# A minibinder for a Mesonia glyoxalase

Target, a glyoxalase from Mesonia: MKSRSEALFQLRPNLNLATSPLQNPLEHFQNTCLRPILKFQNELLLEVFKMHIRKRKNLFYSLKKEDRPTYISNEISKDNQLRKLLQGITLALFTFEELSFYQENKSEINKRINRLIAQRLIDQLQLLEA

Starting binder, 77 residues: SELDEIKGKPLTAKEHREAYQALADKARAAGDEELQRQALSSVADYAFPGNEDEDDDAYPDMDDPEARRRYYRRRRQ

In silico complex, binder last:
Amino acid sequence: MKSRSEALFQLRPNLNLATSPLQNPLEHFQNTCLRPILKFQNELLLEVFKMHIRKRKNLFYSLKKEDRPTYISNEISKDNQLRKLLQGITLALFTFEELSFYQENKSEINKRINRLIAQRLIDQLQLLEA
Amino acid sequence: SELDEIKGKPLTAKEHREAYQALADKARAAGDEELQRQALSSVADYAFPGNEDEDDDAYPDMDDPEARRRYYRRRRQ
């Protein structure tokens, strides 16, 4: 029977990133924990943001296409409910060791989570505009 | 496939992102929507979190009373 940690590691895709033991701890955590989890959760993150667009009366679709990336960043930065939901989706797949590291670095990791998700959505803008 | 060739290299995040973006641009030019979608999803896997010393206009963490107070004080001028 596999432990929770073993099961979680098996879920995570391999990004085949070049790593160094000299990376600072936050960069290392980002590359080994956050990026694989966000890749795994990619479709859910898109769907959750689409739900948010509908909650905001589809304002996103009335914006000029050039303004849509800024809208995505602003909504994640400014909407506390959305931000907490996206953080929760990410944290749900942490091992307990990773959760402990998160608790020691909460503000910095939350900022990285929010910014990585915003950029991920912006990189896939075409999927939101369908 | 071209996606598998890029994935197989132990590149930095920046290098992966650049390679996948180039593939997405090539796929767009060729009208290959599925390859473009896959390449852009791969670009997103190596996103950077951006500048941590960002815009004072960013909304504060509402669970942090000091950040809220600082944010609203600045806006009152």

The site on the target is mostly helical and rich in positive charge, including Arg35, Lys39, Arg115 and Arg120. It also takes in the target's loop around Leu15, Asn16 and Leu17, and a helical stretch bearing Asp123, Gln126 and Leu127.

All structures here are computed, and each replacement's effect is inferred from how a model rates the interface, not from measurement. Each design is made from, and compared with, the best binder so far, called the incumbent.

## Helix 3, the long loop and helix 2

Q: What does D45A, in helix 3, do?

A: Predicted affinity decreases sharply. The binder's Asp45 rests against target Leu15 and forms salt bridges with target Lys39 and Arg120. With alanine, no reliable pose emerges, probably because a methyl group cannot pair with those positive charges.

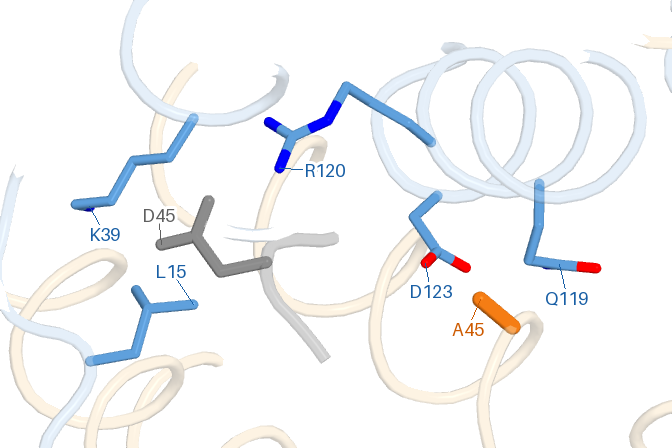
D45A overlaid on the earlier pose, with the old side chain gray, the new one orange, and target residues, including Leu15, Lys39 and Arg120, blue. Only one of the repeated predictions is pictured each time, with dashes for its possible hydrogen bonds; the text follows the consensus of the predictions, so the two can differ.

Q: How does N51H, in the long loop after helix 3, fare?

A: Predicted affinity is essentially unchanged, so the incumbent stays. The binder's Asn51 makes a backbone hydrogen bond to target Arg115, whereas histidine finds no lasting partner. The pose shifts and binder Arg28 meets target Gln126, which may offset the loss.

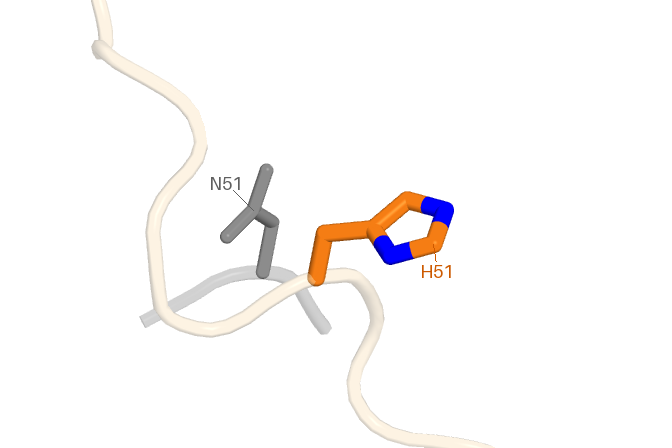
N51H, with no target residue near enough to draw.

Q: What about Y59H, further along that loop?

A: Again predicted affinity holds level, and the replacement is not kept. Binder Tyr59 lies against target Lys78, and histidine against the neighbouring Ser77. In this pose, either ring seems to serve.

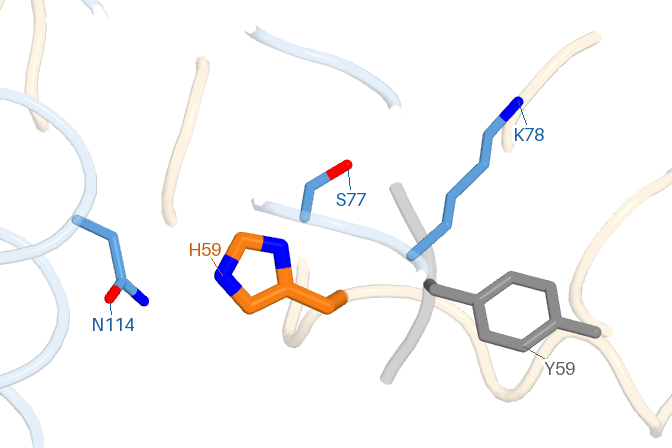
Y59H beside target Ser77, Lys78 and Asn114.

Q: What follows from pairing R17L, in helix 2, with Y59F?

A: Predicted affinity decreases greatly, and the binder's placement becomes uncertain. Leucine cannot keep binder Arg17's salt bridge to target Asp123, while phenylalanine removes the hydroxyl from the ring beside target Lys78. The lost charge is a plausible cause, but the replacements are not tested separately.

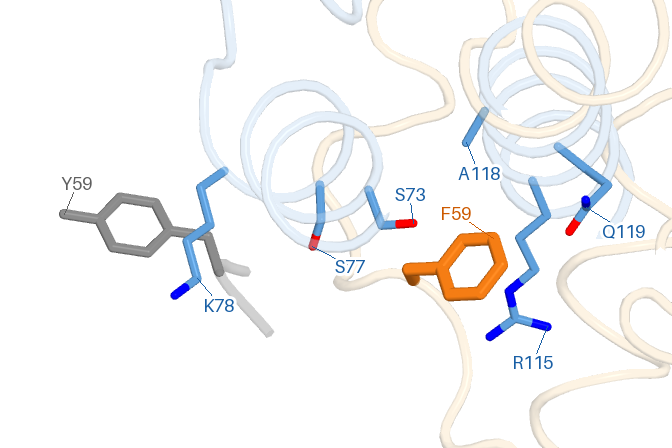
Y59F overlaid on the earlier pose, near target Ser73, Lys78 and Arg115.

## The long loop and helix 4

Q: How does a design with D63S in the loop and Y71R in helix 4 compare?

A: Predicted affinity increases greatly, making this the incumbent. Neither original residue has a steady contact; the new serine just grazes target Lys84, and the arginine target Ser77. The pose shifts, bringing binder Tyr59 against target Arg115 and binder Asp61 into a hydrogen bond with target Asn110, though binder Glu52 nears the like-charged target Glu27. The gain may come from this reseating, and neither replacement can claim it alone.

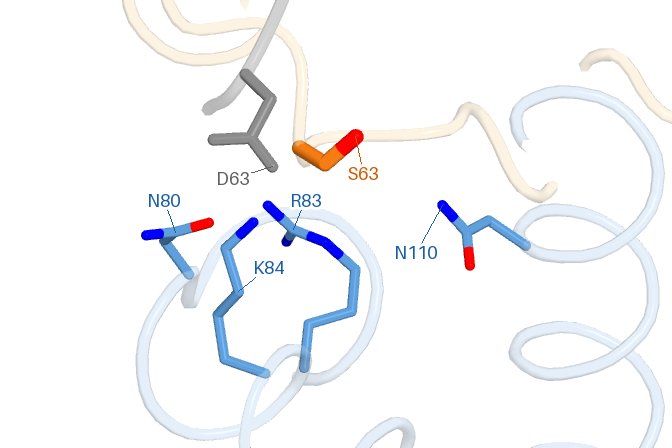
D63S, with the old binder overlaid on the new pose, near target Arg83, Lys84 and Asn110.

## Helix 3 and its surroundings

Q: What happens with D45W?

A: A steep decrease in predicted affinity follows, with no dependable pose. In the incumbent, Asp45 bridges to target Lys39 and Arg120, and its backbone hydrogen-bonds to target Arg35. Tryptophan's large, neutral ring appears to be no substitute for the charge.

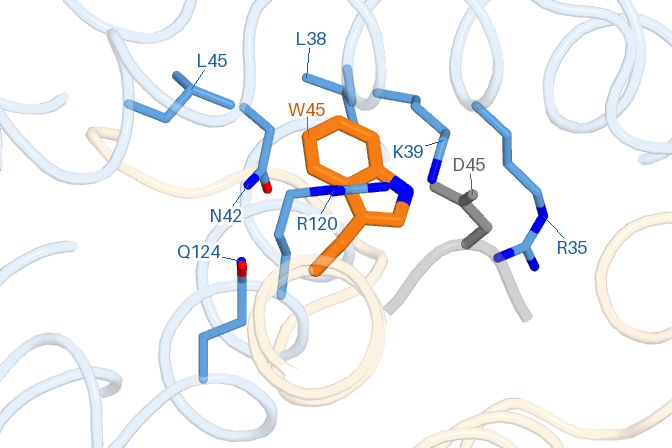
D45W overlaid on the earlier pose, among target Arg35, Lys39 and Arg120.

Q: What is the effect of S41N in helix 3 together with R68L in helix 4?

A: Predicted affinity decreases substantially. Binder Ser41 hydrogen-bonds to target Lys39; asparagine instead touches target Asn42 and bonds to target Arg120. The pose moves, and binder Tyr59 leaves target Arg115. Binder position 68 has no stable contact either way, which points toward position 41 without proving it responsible.

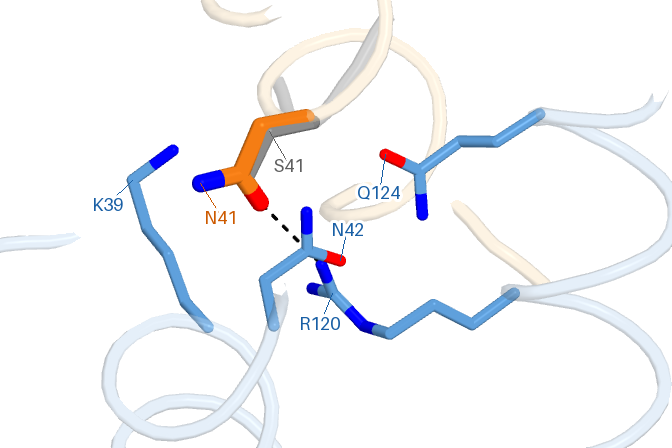
S41N with target Lys39, Asn42, Arg120 and Gln124.

Q: And S41R combined with D45N?

A: The pair decreases predicted affinity sharply, leaving no trustworthy pose. Asparagine removes the charge that pairs with target Lys39 and Arg120, while arginine puts a positive group where serine bonds to that same lysine. Either could be damaging.

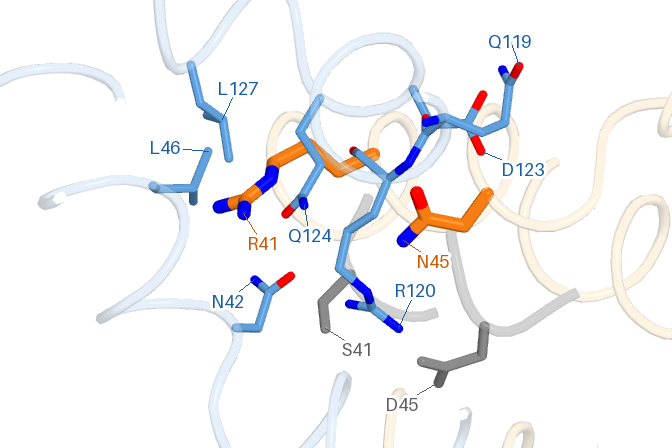
D45N and S41R overlaid on the earlier pose, near target Asn42, Arg120 and Gln124.

Q: How do R17E in helix 2 and P60Y in the long loop fare together?

A: Predicted affinity decreases markedly, and the complex cannot be modelled with confidence. Glutamate puts a like charge where binder Arg17 pairs with target Asp123. Binder Pro60 only brushes target Lys111 and Asn114, but may shape the loop. Both designs lacking Arg17 do poorly, though each carries a second replacement.

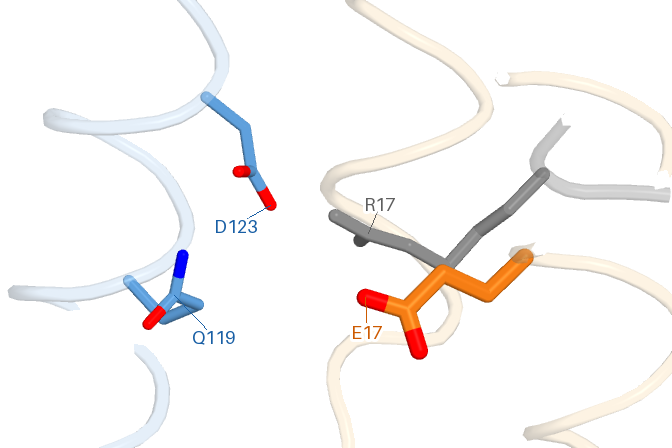
R17E with target Gln119 and Asp123.

Q: What does K9R, in the loop after helix 1, do?

A: It decreases predicted affinity. Binder Lys9 lightly touches target Asn16, whereas arginine holds no contact, and binder Asp61 loses its hydrogen bond to target Asn110. The charge is conserved, so shape may matter, but the local contacts explain little.

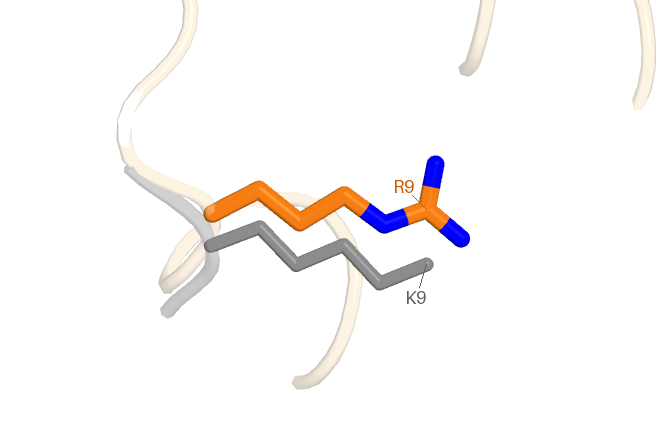
K9R, with no target residue within drawing range.

Q: What comes of Q36N in helix 3 with A47L just beyond it?

A: Predicted affinity decreases steeply, and no convincing pose remains. Binder Gln36 hydrogen-bonds to target Gln126, which the shorter asparagine may not reach. Binder Ala47 sits against target Gln119 with its backbone bonded to target Arg35, an arrangement leucine may crowd. The two effects cannot be separated.

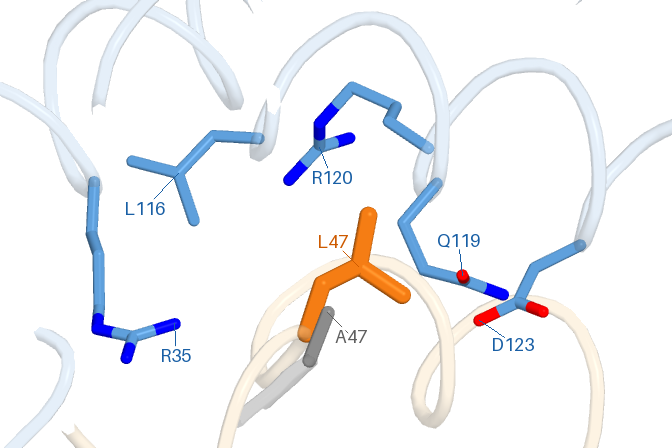
A47L among target Arg35, Leu116, Gln119 and Arg120.

Q: How does S41Y fare alone?

A: There is a large decrease in predicted affinity. Tyrosine touches target Asn42, Glu43 and Gln124 and hydrogen-bonds to the glutamate, but gives up serine's bond to target Lys39. Every larger residue tried here belongs to a much poorer design, suggesting that a small polar group matters more than added contacts.

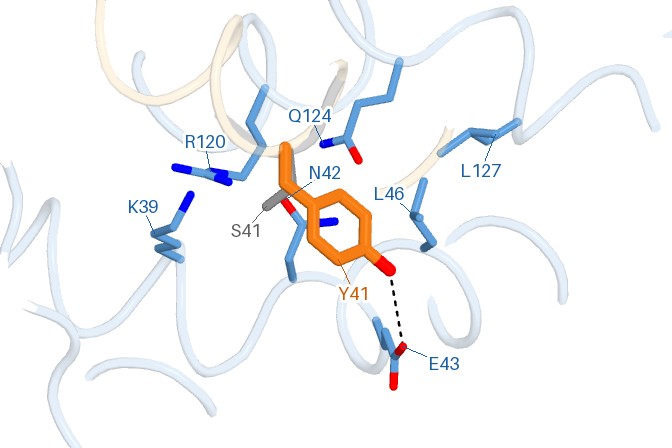
S41Y with target Lys39, Asn42, Glu43 and Gln124.

Q: What is the result of D45Q?

A: Predicted affinity again decreases greatly, without a reliable pose. Glutamine can hydrogen-bond but cannot form salt bridges to target Lys39 and Arg120. Small, bulky and polar replacements now all do poorly here, and the missing negative charge is the likely common cause.

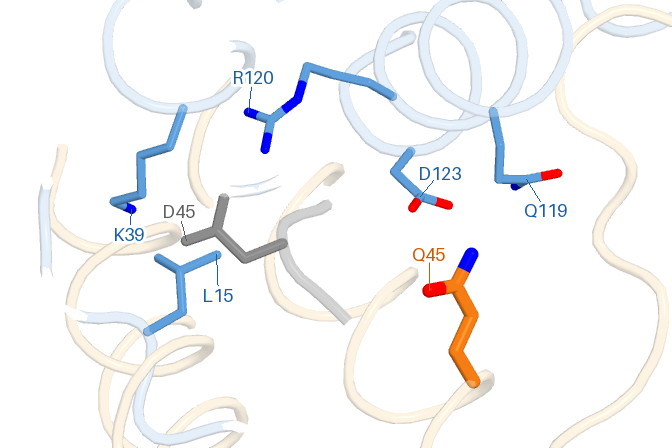
D45Q overlaid on the earlier pose, near target Leu15, Lys39 and Arg120.

## Along the long loop

Q: What do Y59I and M62D do together?

A: They decrease predicted affinity substantially. In the incumbent, Tyr59 hydrogen-bonds to target Ser73 and lies against target Arg115 and Ala118, while binder Met62 skims target Ser77 and Arg83. Neither new residue keeps a contact, although binder Pro49 gains one with target Gln30. Losing the tyrosine may matter more, but this design does not isolate it.

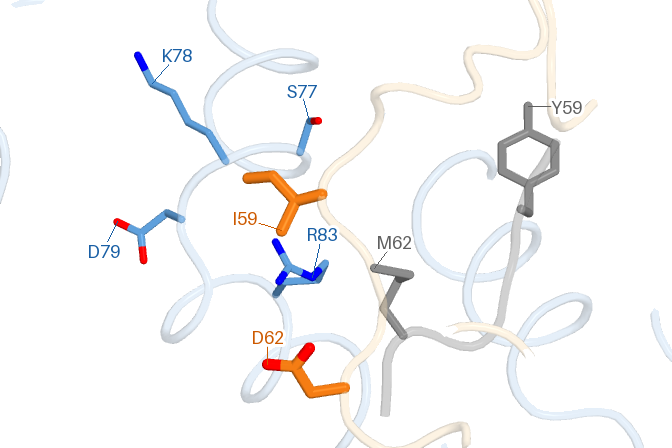
Y59I and M62D, with the old binder overlaid on the new pose, near target Ser77, Lys78 and Arg83.

Q: How does P49L, early in the loop, compare?

A: Predicted affinity increases, and the replacement joins D63S and Y71R in the incumbent. Proline scarcely reaches target Arg35, whereas leucine nestles against both that residue and target Leu17. The added nonpolar packing plausibly outweighs what the shifted pose loses: binder Leu40's contact with target Gln126 and binder Asp61's bond to target Asn110. Binder Glu52 also moves away from target Glu27, but that happens in poorer designs too.

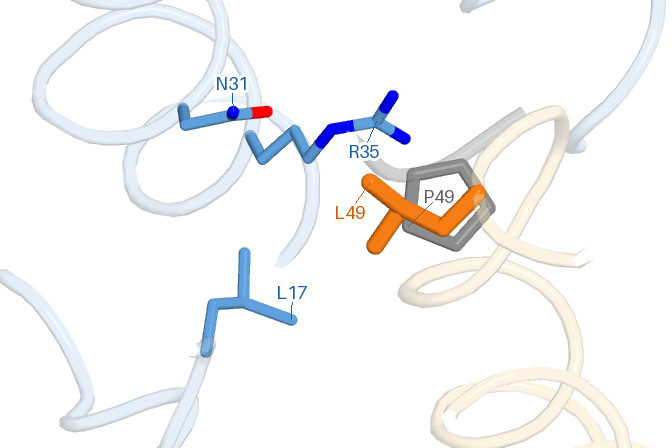
P49L with target Leu17, Asn31 and Arg35.

## Helices 1 and 3

Q: What happens with K7L, in helix 1?

A: An increase in predicted affinity makes this the incumbent. Binder Lys7 touches target Asn16 and bonds to the backbone of target Asn14. Leucine keeps the Asn16 contact and makes a backbone hydrogen bond to it. Binder Leu40 regains target Gln126, and binder Ser41 and Glu52 gain backbone bonds to target Arg120 and Arg115, respectively, so the benefit may lie in better overall seating.

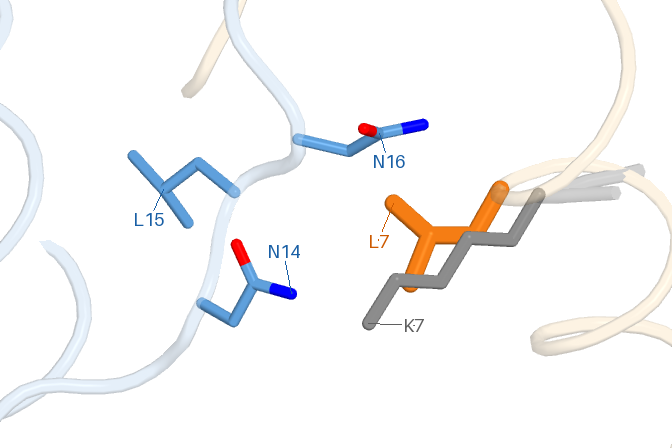
K7L beside target Asn14, Leu15 and Asn16.

Q: What does V43K, in helix 3, do?

A: Predicted affinity increases, and the replacement is kept. Valine simply rests against target Asp123; lysine preserves that packing and adds a salt bridge. The charge pair appears to outweigh the contacts lost between binder Arg28, Asp56 and Tyr59 and target Gln126, Arg115 and Asn114, respectively.

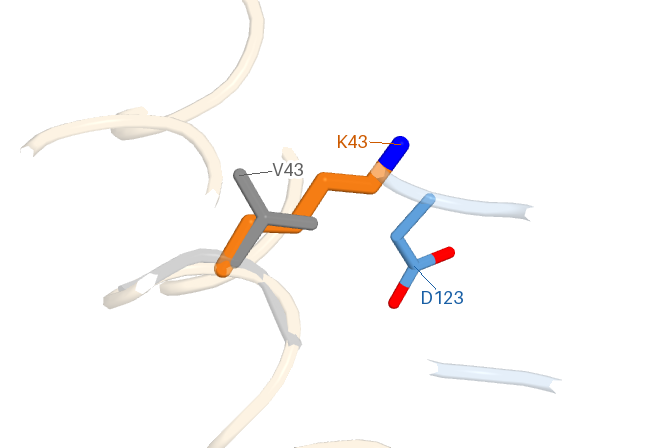
V43K with target Asp123.

## The whole interface

The best design carries K7L, V43K, P49L, D63S and Y71R. Its interface is confidently modelled, and its predicted affinity is far above that of the start.

Final binder: SELDEILGKPLTAKEHREAYQALADKARAAGDEELQRQALSSKADYAFLGNEDEDDDAYPDMSDPEARRRRYRRRRQ

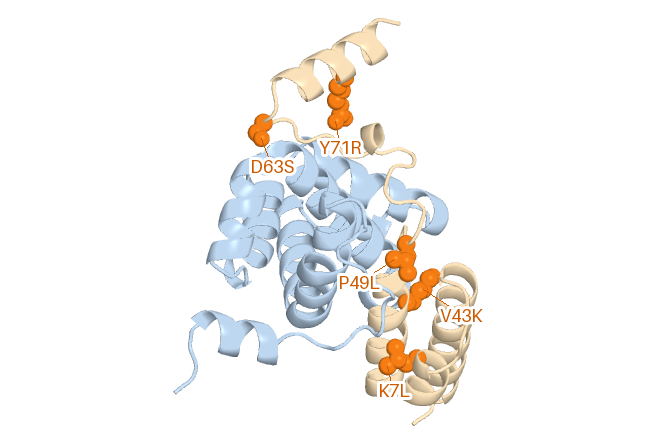
The final complex, with the target pale blue, the binder pale orange and the side chains that differ from the start as orange spheres.

The predictions favor a binder whose helix 3 matches the target's charges: aspartate at 45 for target Lys39 and Arg120, a small serine at 41 bonding to the same pair, and lysine at 43 for target Asp123. Binder Arg17 also pairs with that aspartate and seems worth keeping, though the evidence comes from double replacements.

Around this core, they favor leucine at binder position 49 against target Arg35, and at 7 against target Asn16. Binder Ser63 and Arg71 are favored as a pair, and in the resulting pose binder Tyr59 lies against target Ser73, Arg115 and Ala118.

The predictions argue against neutralizing binder position 45, enlarging 41 or putting arginine at 9. Less certainly, they disfavor removing the positive charge at 17 or the ring at 59, and shortening 36 while enlarging 47.